# Mutating a minibinder against an ANTAR domain-containing protein

A binder for this site has to solve a problem of mixed chemistry. Hydrophobic side chains lie beside serines, amides and charged groups, and while covering the former is usually favorable, burying the latter costs energy unless they find new partners.

The target is an ANTAR domain-containing protein from Eubacteriales, possibly a single domain of it. The structures and binding effects described here are computed, and however reasonable they look, none has been measured.

Target sequence: MSSIVVANSNPEYAKKITAVLRSSGLYVSTVCTTGAQVMDFTSKHYHGGIVVCSVKLRDMAAVNLPRMVGSAYDFLFLVSSQLASMCESLEQATLMLPISRMDLISTVNMFLNLADYTSLTIKKKLASENLDEKQSIKNAKDLLMKRNNFTEPQAHRFIQKKSMDKGKKMAEAALIILNS

Starting binder, 76 residues: SRKGLENLSNPKAEELVDEFDEMLGLHYLPDDEIDEEEILREAEERAKGFSEKDRELAIKYVKKFIKKYIEMLRKR

Backbone model:
Amino acid sequence: MSSIVVANSNPEYAKKITAVLRSSGLYVSTVCTTGAQVMDFTSKHYHGGIVVCSVKLRDMAAVNLPRMVGSAYDFLFLVSSQLASMCESLEQATLMLPISRMDLISTVNMFLNLADYTSLTIKKKLASENLDEKQSIKNAKDLLMKRNNFTEPQAHRFIQKKSMDKGKKMAEAALIILNS
Amino acid sequence: SRKGLENLSNPKAEELVDEFDEMLGLHYLPDDEIDEEEILREAEERAKGFSEKDRELAIKYVKKFIKKYIEMLRKR
Repeated sequence: MSSIVVANSNPEYAKKITAVLRSSGLYVSTVCTTGAQVMDFTSKHYHGGIVVCSVKLRDMAAVNLPRMVGSAYDFLFLVSSQLASMCESLEQATLMLPISRMDLISTVNMFLNLADYTSLTIKKKLASENLDEKQSIKNAKDLLMKRNNFTEPQAHRFIQKKSMDKGKKMAEAALIILNS
Repeated sequence: SRKGLENLSNPKAEELVDEFDEMLGLHYLPDDEIDEEEILREAEERAKGFSEKDRELAIKYVKKFIKKYIEMLRKR
């Protein structure tokens, strides 16, 4: 079962993020205020998940965390305007503040659904004779670029990596992204 | 250096400004109304230990962020 970690140096901000996720039925496994706490939790929960993270934590610049945490965990950074310059070269998904509740929920759902490819609805759509796989991949890239601030090469690599991780077609990953 | 903060020399004042920018950005989550008077009251309380120059400048930035985020909420 994939874990959801919310990491923010301020517990009140973590509460706001957690409340939005829980209002959509998403269970937040833990709240961290330090990078050390994130590393401790993720090292003990091997199945992986998603870390919804601020750019700074009490003990470190959290943009450094992805290289210190196992590859089973994806990172989503919530980036304020004042700290956007710290994130210009990030390979991870971001959401610029202010964000809509739907963008946060959809992005977290995207990561959870990509980690668990068992949806029968996606498999049925892939079996359809009318599915345009190239267009689905293009639409998913466009969404990732617009919502999550990927460049086109980054969006391509993201979809490719997710499909390779599960031995699935890129179009299958694209449909999961689009329907999250 | 961060855009708009070059006049602040106190790291604690920079931290206050960054925290209020993040807090205001999270106001869309969960779509709460922005209470400008309460936010400014909290910012003034947090700034009590600053020099007069740093306090005035930090409050100026917080007011700028409040206006920015109120305008962004109206467009949504």

The binder meets the target mainly through helices 1 and 3. Each variant is made from the best design so far, called the baseline, and compared with it. All mutations are in the binder.

## D21L/G25A

In helix 1, binder D21 hydrogen-bonds to the side chain of target S81 and the backbone of S81 and Q82. Binder G25 only grazes target L97, P98 and I99. What happens when both become more hydrophobic?

Result: The variant is predicted to bind more weakly and has no reliable placement on the target. Leucine cannot make aspartate's hydrogen bonds, a plausible cost, though the alanine may also contribute.

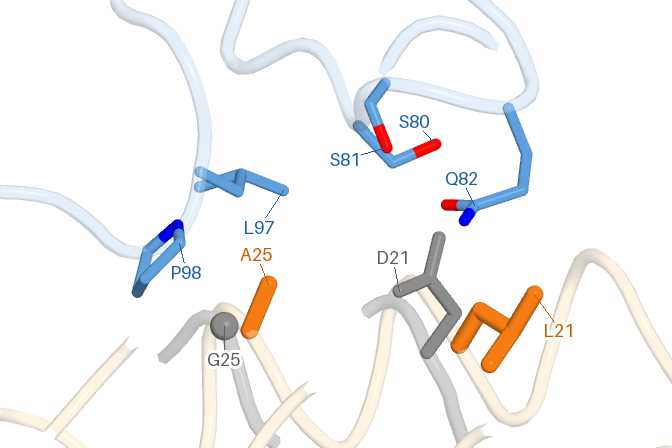
D21L/G25A near target S80, S81, Q82, L97 and P98, with old side chains gray, new ones orange and target residues blue. The close-ups each come from a single predicted structure, whose polar contacts are dashed; the description keeps to bonds found in a majority of the models.

## E22Q/M72F

Binder E22, in helix 1, hydrogen-bonds to target N8 and lies against Y13 and L97. Binder M72, in helix 3, touches target P98. How do a neutral amide and an aromatic ring compare?

Result: This pair ranks lower, and its binding geometry is uncertain. Glutamine may be a poorer partner for N8, or the rigid ring may fit less well than methionine.

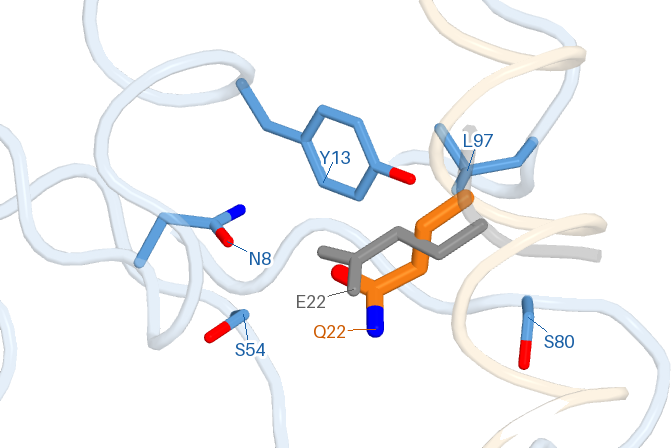
E22Q beside target N8, Y13, S54, S80 and L97.

## R2I/E22N

Binder R2, in the N-terminal loop, touches target L83 and sits near the like charge of target K56. What comes of removing that charge while shortening E22, the partner of target N8?

Result: The mutations are predicted to weaken binding, and no dependable complex emerges. Any relief from repulsion apparently fails to cover the costs.

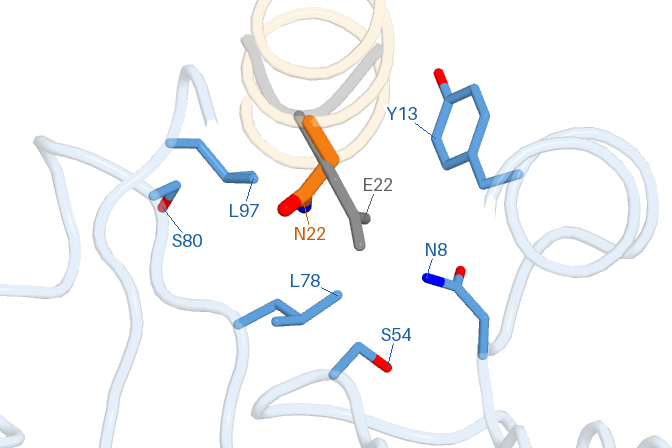
E22N among target N8, Y13, S54, L78, S80 and L97.

## E22N

Here only binder E22, which contacts target N8, Y13 and L97, changes. What does asparagine do by itself?

Result: It is predicted to bind worse, again without a settled position. Asparagine is shorter and neutral. Since the glutamine variant also ranks lower, the carboxylate may matter as well as the reach, though that variant carries a second mutation.

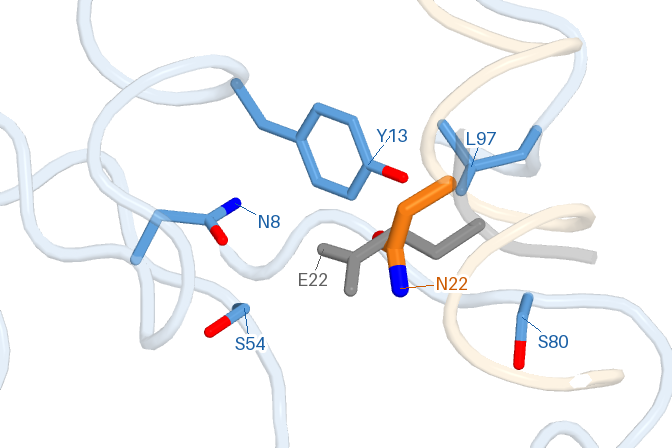
E22N with target N8, Y13, S54, S80 and L97.

## L29R

Binder L29, in helix 1, nestles among target V20, I99, R101 and L104. How does arginine fare there?

Result: Binding is predicted to be weaker, with the docking left unclear. The likely trouble is a positive charge in a mostly hydrophobic patch that already borders target R101.

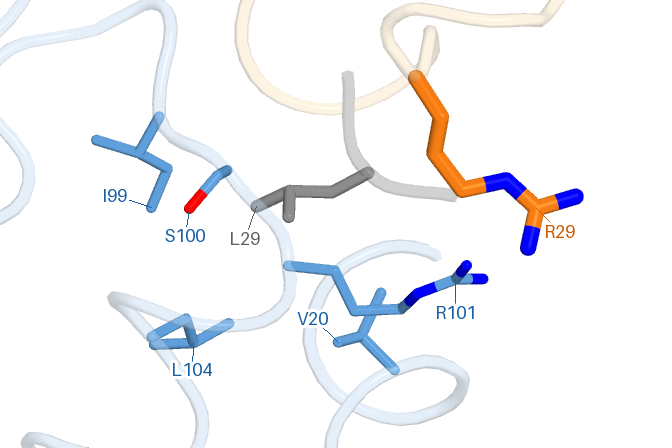
L29R overlaid on the baseline pose, with target V20, I99, S100, R101 and L104.

## R2F/L26Q

Binder R2 lies by target L83 and K56, while binder L26, in helix 1, covers target Y13, I17 and L97. What if the first turns nonpolar and the second polar?

Result: The variant ranks lower and cannot be placed with confidence. An amide probably suits L26's greasy surroundings poorly, but its effect is not separated from that of R2F.

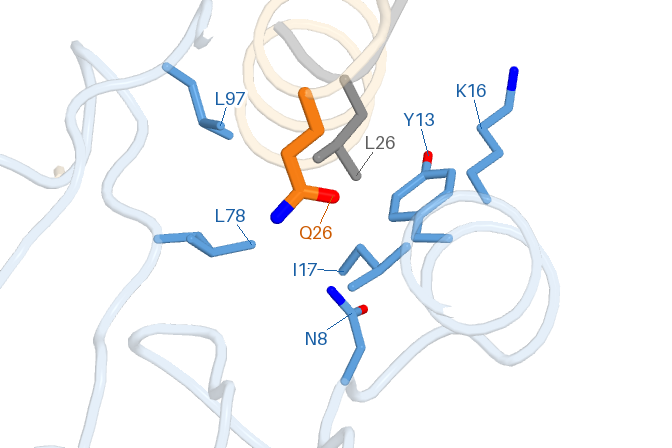
L26Q superimposed on the baseline pose, near target N8, Y13, K16, I17, L78 and L97.

## K68S

From helix 3, binder K68 hydrogen-bonds to target S81. How does a small polar side chain compare with a long one?

Result: Serine is predicted to weaken binding, and the arrangement of the chains is doubtful. It can form hydrogen bonds, but may be too short to reach S81.

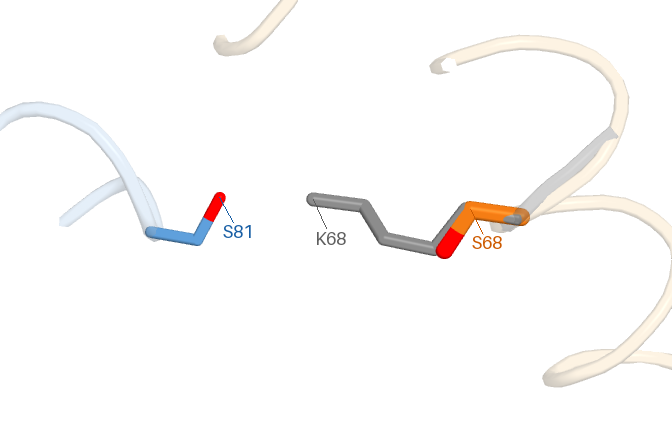
K68S opposite target S81.

## D21L/R76H

Binder D21 hydrogen-bonds to target S81 and Q82, whereas the C-terminal binder R76 only brushes target P98, I99 and S100. What do leucine and histidine do together?

Result: The design is predicted to bind worse and lacks a trustworthy pose. Both D21L variants rank lower, which casts suspicion on the lost aspartate without isolating it.

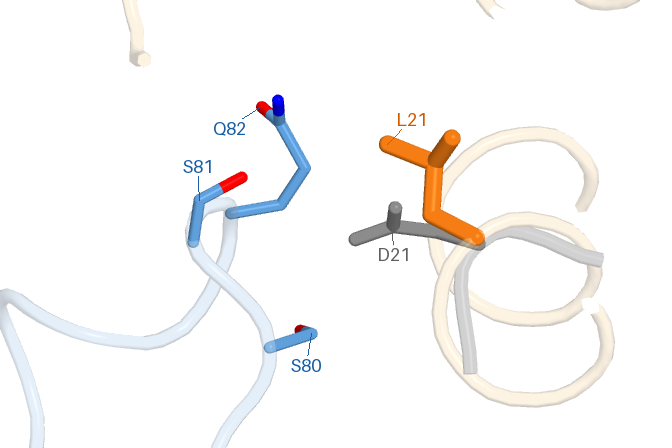
D21L beside target S80, S81 and Q82.

## D21Y/F65L

Binder D21 and binder F65, in helix 3, both rest against target Q82, and D21 also makes hydrogen bonds there. What follows from adding a ring at one position and removing it at the other?

Result: This combination ranks lower, with its orientation unresolved. Tyrosine's hydroxyl sits much farther out than aspartate's oxygens and may miss their partners. The share due to F65L is unknown.

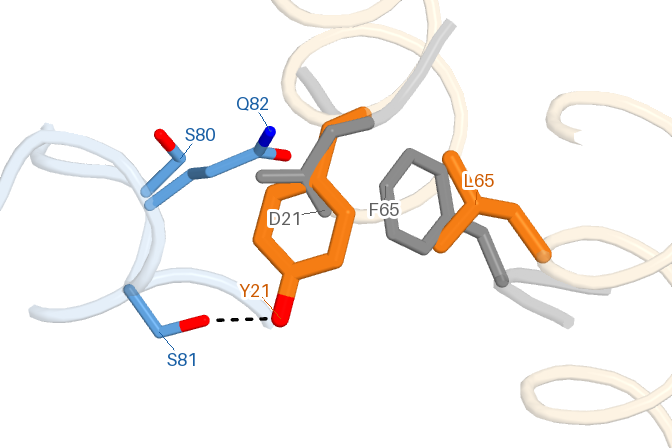
D21Y/F65L around target S80, S81 and Q82.

## R76W

Binder R76 ends the chain, in slight contact with target P98, I99 and S100. What does a large aromatic do here?

Result: Tryptophan is predicted to weaken binding, and no convincing complex forms. The arginine's faint contacts do not explain why.

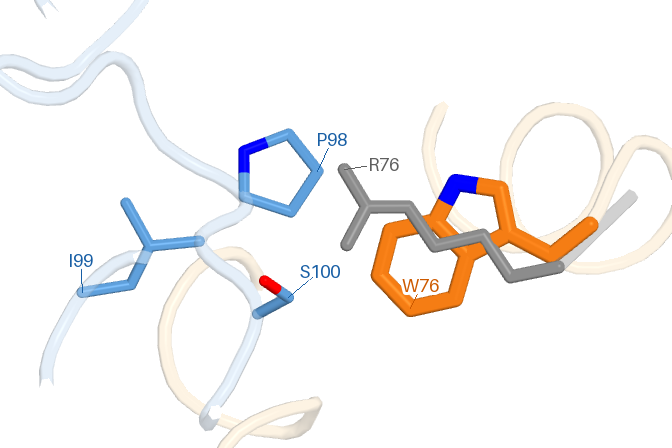
R76W near target P98, I99 and S100.

## K3R/D31F

Binder K3, in the opening loop, skims target Q82. Binder D31, just past helix 1, forms a salt bridge with target R101. How does a conservative swap fare alongside a drastic one?

Result: The pair is predicted to bind more weakly, in no well-defined position. Losing the salt bridge is a possible cause, though neither mutation is tested alone.

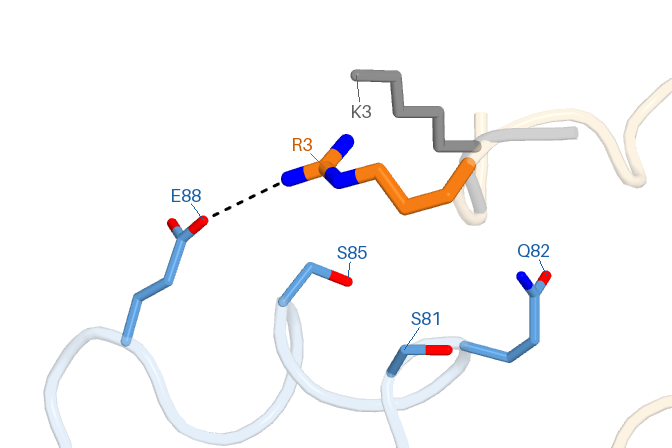
K3R with target S81, Q82, S85 and E88.

## Y28M/L73M

Binder Y28, in helix 1, leans on target P98, while binder L73, in helix 3, makes no consistent contact with the target. What changes with methionine at both?

Result: The variant is predicted to bind more tightly, and both mutations enter the baseline. M28 still touches P98, and M73 has no lasting contact at this stage. Flexible methionines may settle more easily, but the contacts reveal neither the cause nor which mutation matters.

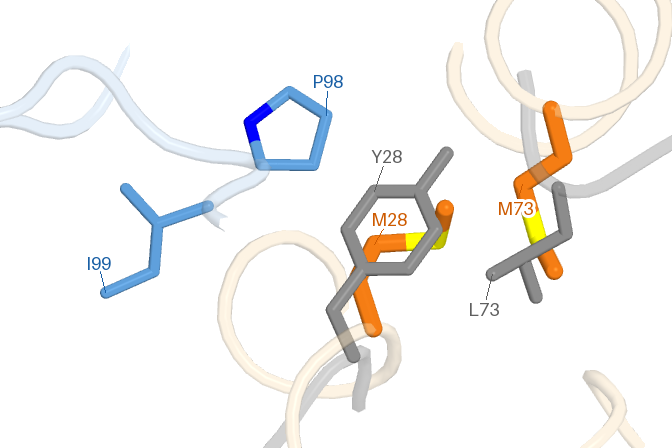
Y28M/L73M near target P98 and I99.

## M28D

Binder M28 now lies against target P98. How does a short acidic side chain behave there?

Result: Aspartate is predicted to bind far worse, leaving no credible pose, so methionine stays. Tyrosine and methionine can both offer proline a nonpolar face, whereas a carboxylate would probably shed water for little return.

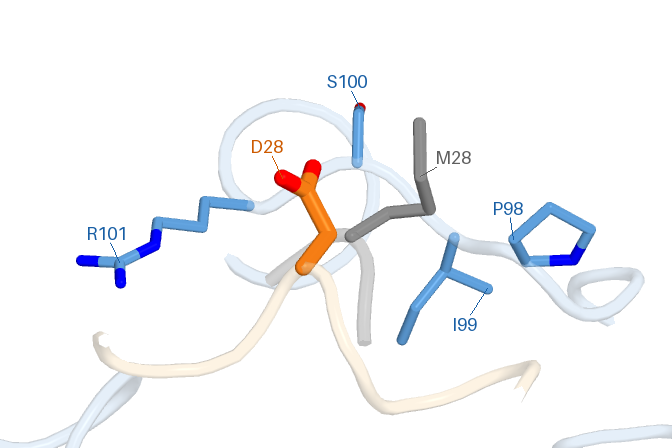
M28D beside target P98, I99, S100 and R101.

## L26V

Binder L26 spans target Y13, I17 and L97. What if it stays hydrophobic but loses a carbon?

Result: The variant ranks far lower, and its placement becomes unreliable. Valine has less reach and, being branched next to the backbone, is less suited to helices. Together with the glutamine variant, this suggests that both shape and nonpolar character count.

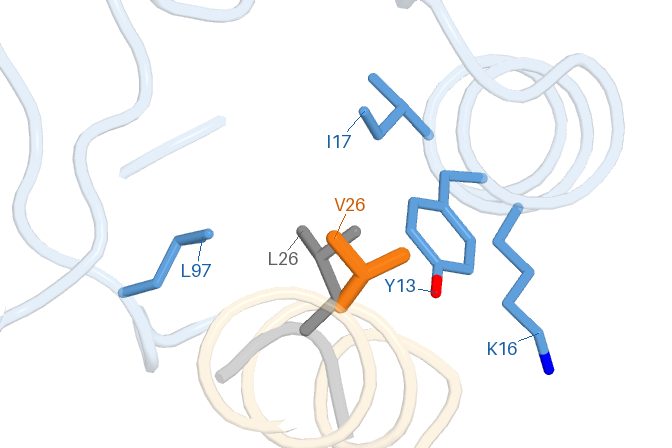
L26V facing target Y13, K16, I17 and L97.

## P30F

Binder P30, at the end of helix 1, has only a glancing contact with target R101. What does phenylalanine do in its place?

Result: P30F is predicted to strengthen binding by a large margin and joins the baseline. The ring lies against target Y13, K16 and I17. Binder L29 gains a backbone-to-backbone hydrogen bond with target I99, while binder L26 loses contact with I17. The ring probably buries surface that proline could not reach, and removing proline's constraint may let the neighboring backbone adjust.

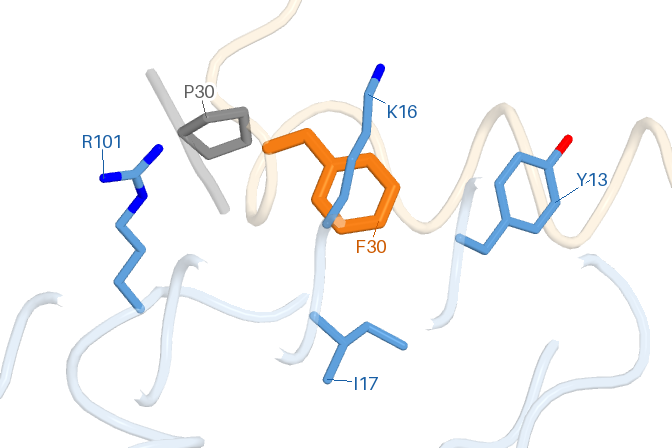
P30F with target Y13, K16, I17 and R101.

## D21K/Y69A

Binder D21 hydrogen-bonds to target S81 and Q82, and binder Y69, in helix 3, rests on target P98. What is the effect of reversing the charge and trimming the ring?

Result: Binding is predicted to be much weaker, with no clear pose, and the baseline stands. Lysine cannot accept hydrogen bonds as aspartate does, and alanine offers P98 little cover. Either loss could be responsible.

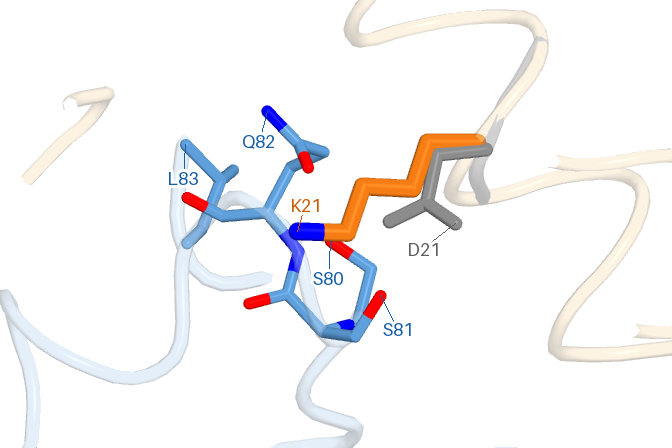
D21K laid over the baseline pose, by target S80, S81, Q82 and L83.

## F65L/K68M

In helix 3, binder F65 touches target Q82, and binder K68 hydrogen-bonds to target S81. How do leucine and methionine serve this polar stretch?

Result: The pair is predicted to bind better and becomes the baseline. L65 keeps the Q82 contact, and M68 lies against S81. Binder D21 gains a hydrogen bond to target S80 and closer contact with S80 and S81, so the pair may help it seat more snugly. Neither mutation can be credited alone, but position 68 appears able to do without its hydrogen bond. Methionine keeps the length that serine lacks.

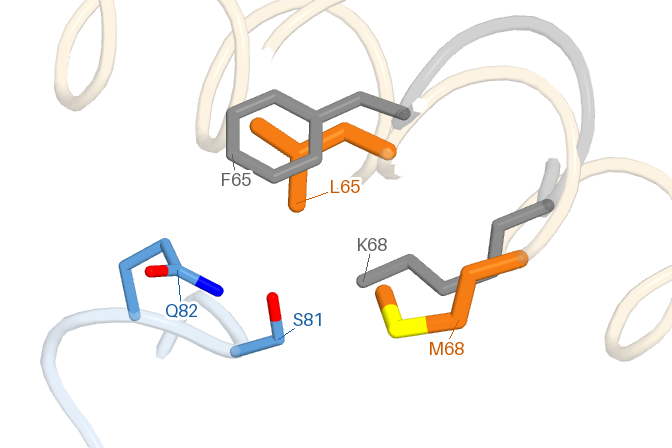
F65L/K68M against target S81 and Q82.

## The final design

The best design carries Y28M/P30F/F65L/K68M/L73M. It is predicted to bind far more tightly than the start, with a confidently modelled interface.

Final sequence: SRKGLENLSNPKAEELVDEFDEMLGLHMLFDDEIDEEEILREAEERAKGFSEKDRELAIKYVKKLIKMYIEMMRKR

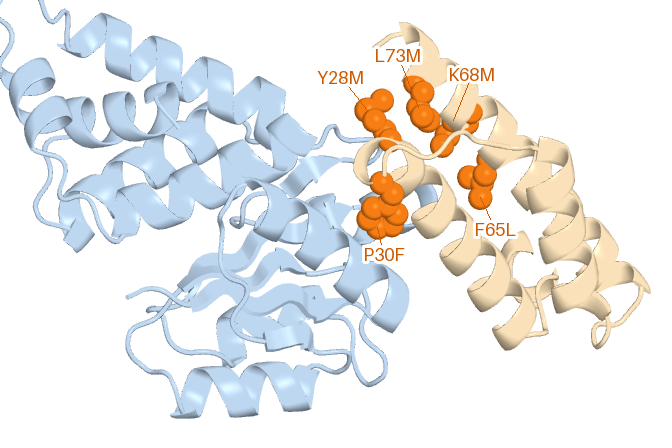
The final complex, with the target pale blue, the binder pale orange and side chains that differ from the start as orange spheres.

## What this target wants

The predictions favor a hydrophobic core supplied by helix 1. Binder L26 covers target Y13 and L97, binder L29 fills the patch at target V20, I99 and L104, and binder F30 puts a ring against target Y13, K16 and I17. Around target P98 they favor nonpolar surface, provided in the final model by binder M28, Y69, M72 and M73.

They also favor keeping acidic hydrogen-bond partners: binder D21 for target S80, S81 and Q82, and binder E22 for target N8. The case for D21 rests on its contacts and on paired mutations. Next to it, binder L65 and M68 are favored as a pair. Salt bridges from binder D18 to target K56 and from binder R76 to target D103 complete the modelled interface.

The changes to avoid, by these predictions, are arginine at binder position 29, aspartate at 28, valine at 26, asparagine at 22, serine at 68 and tryptophan at 76.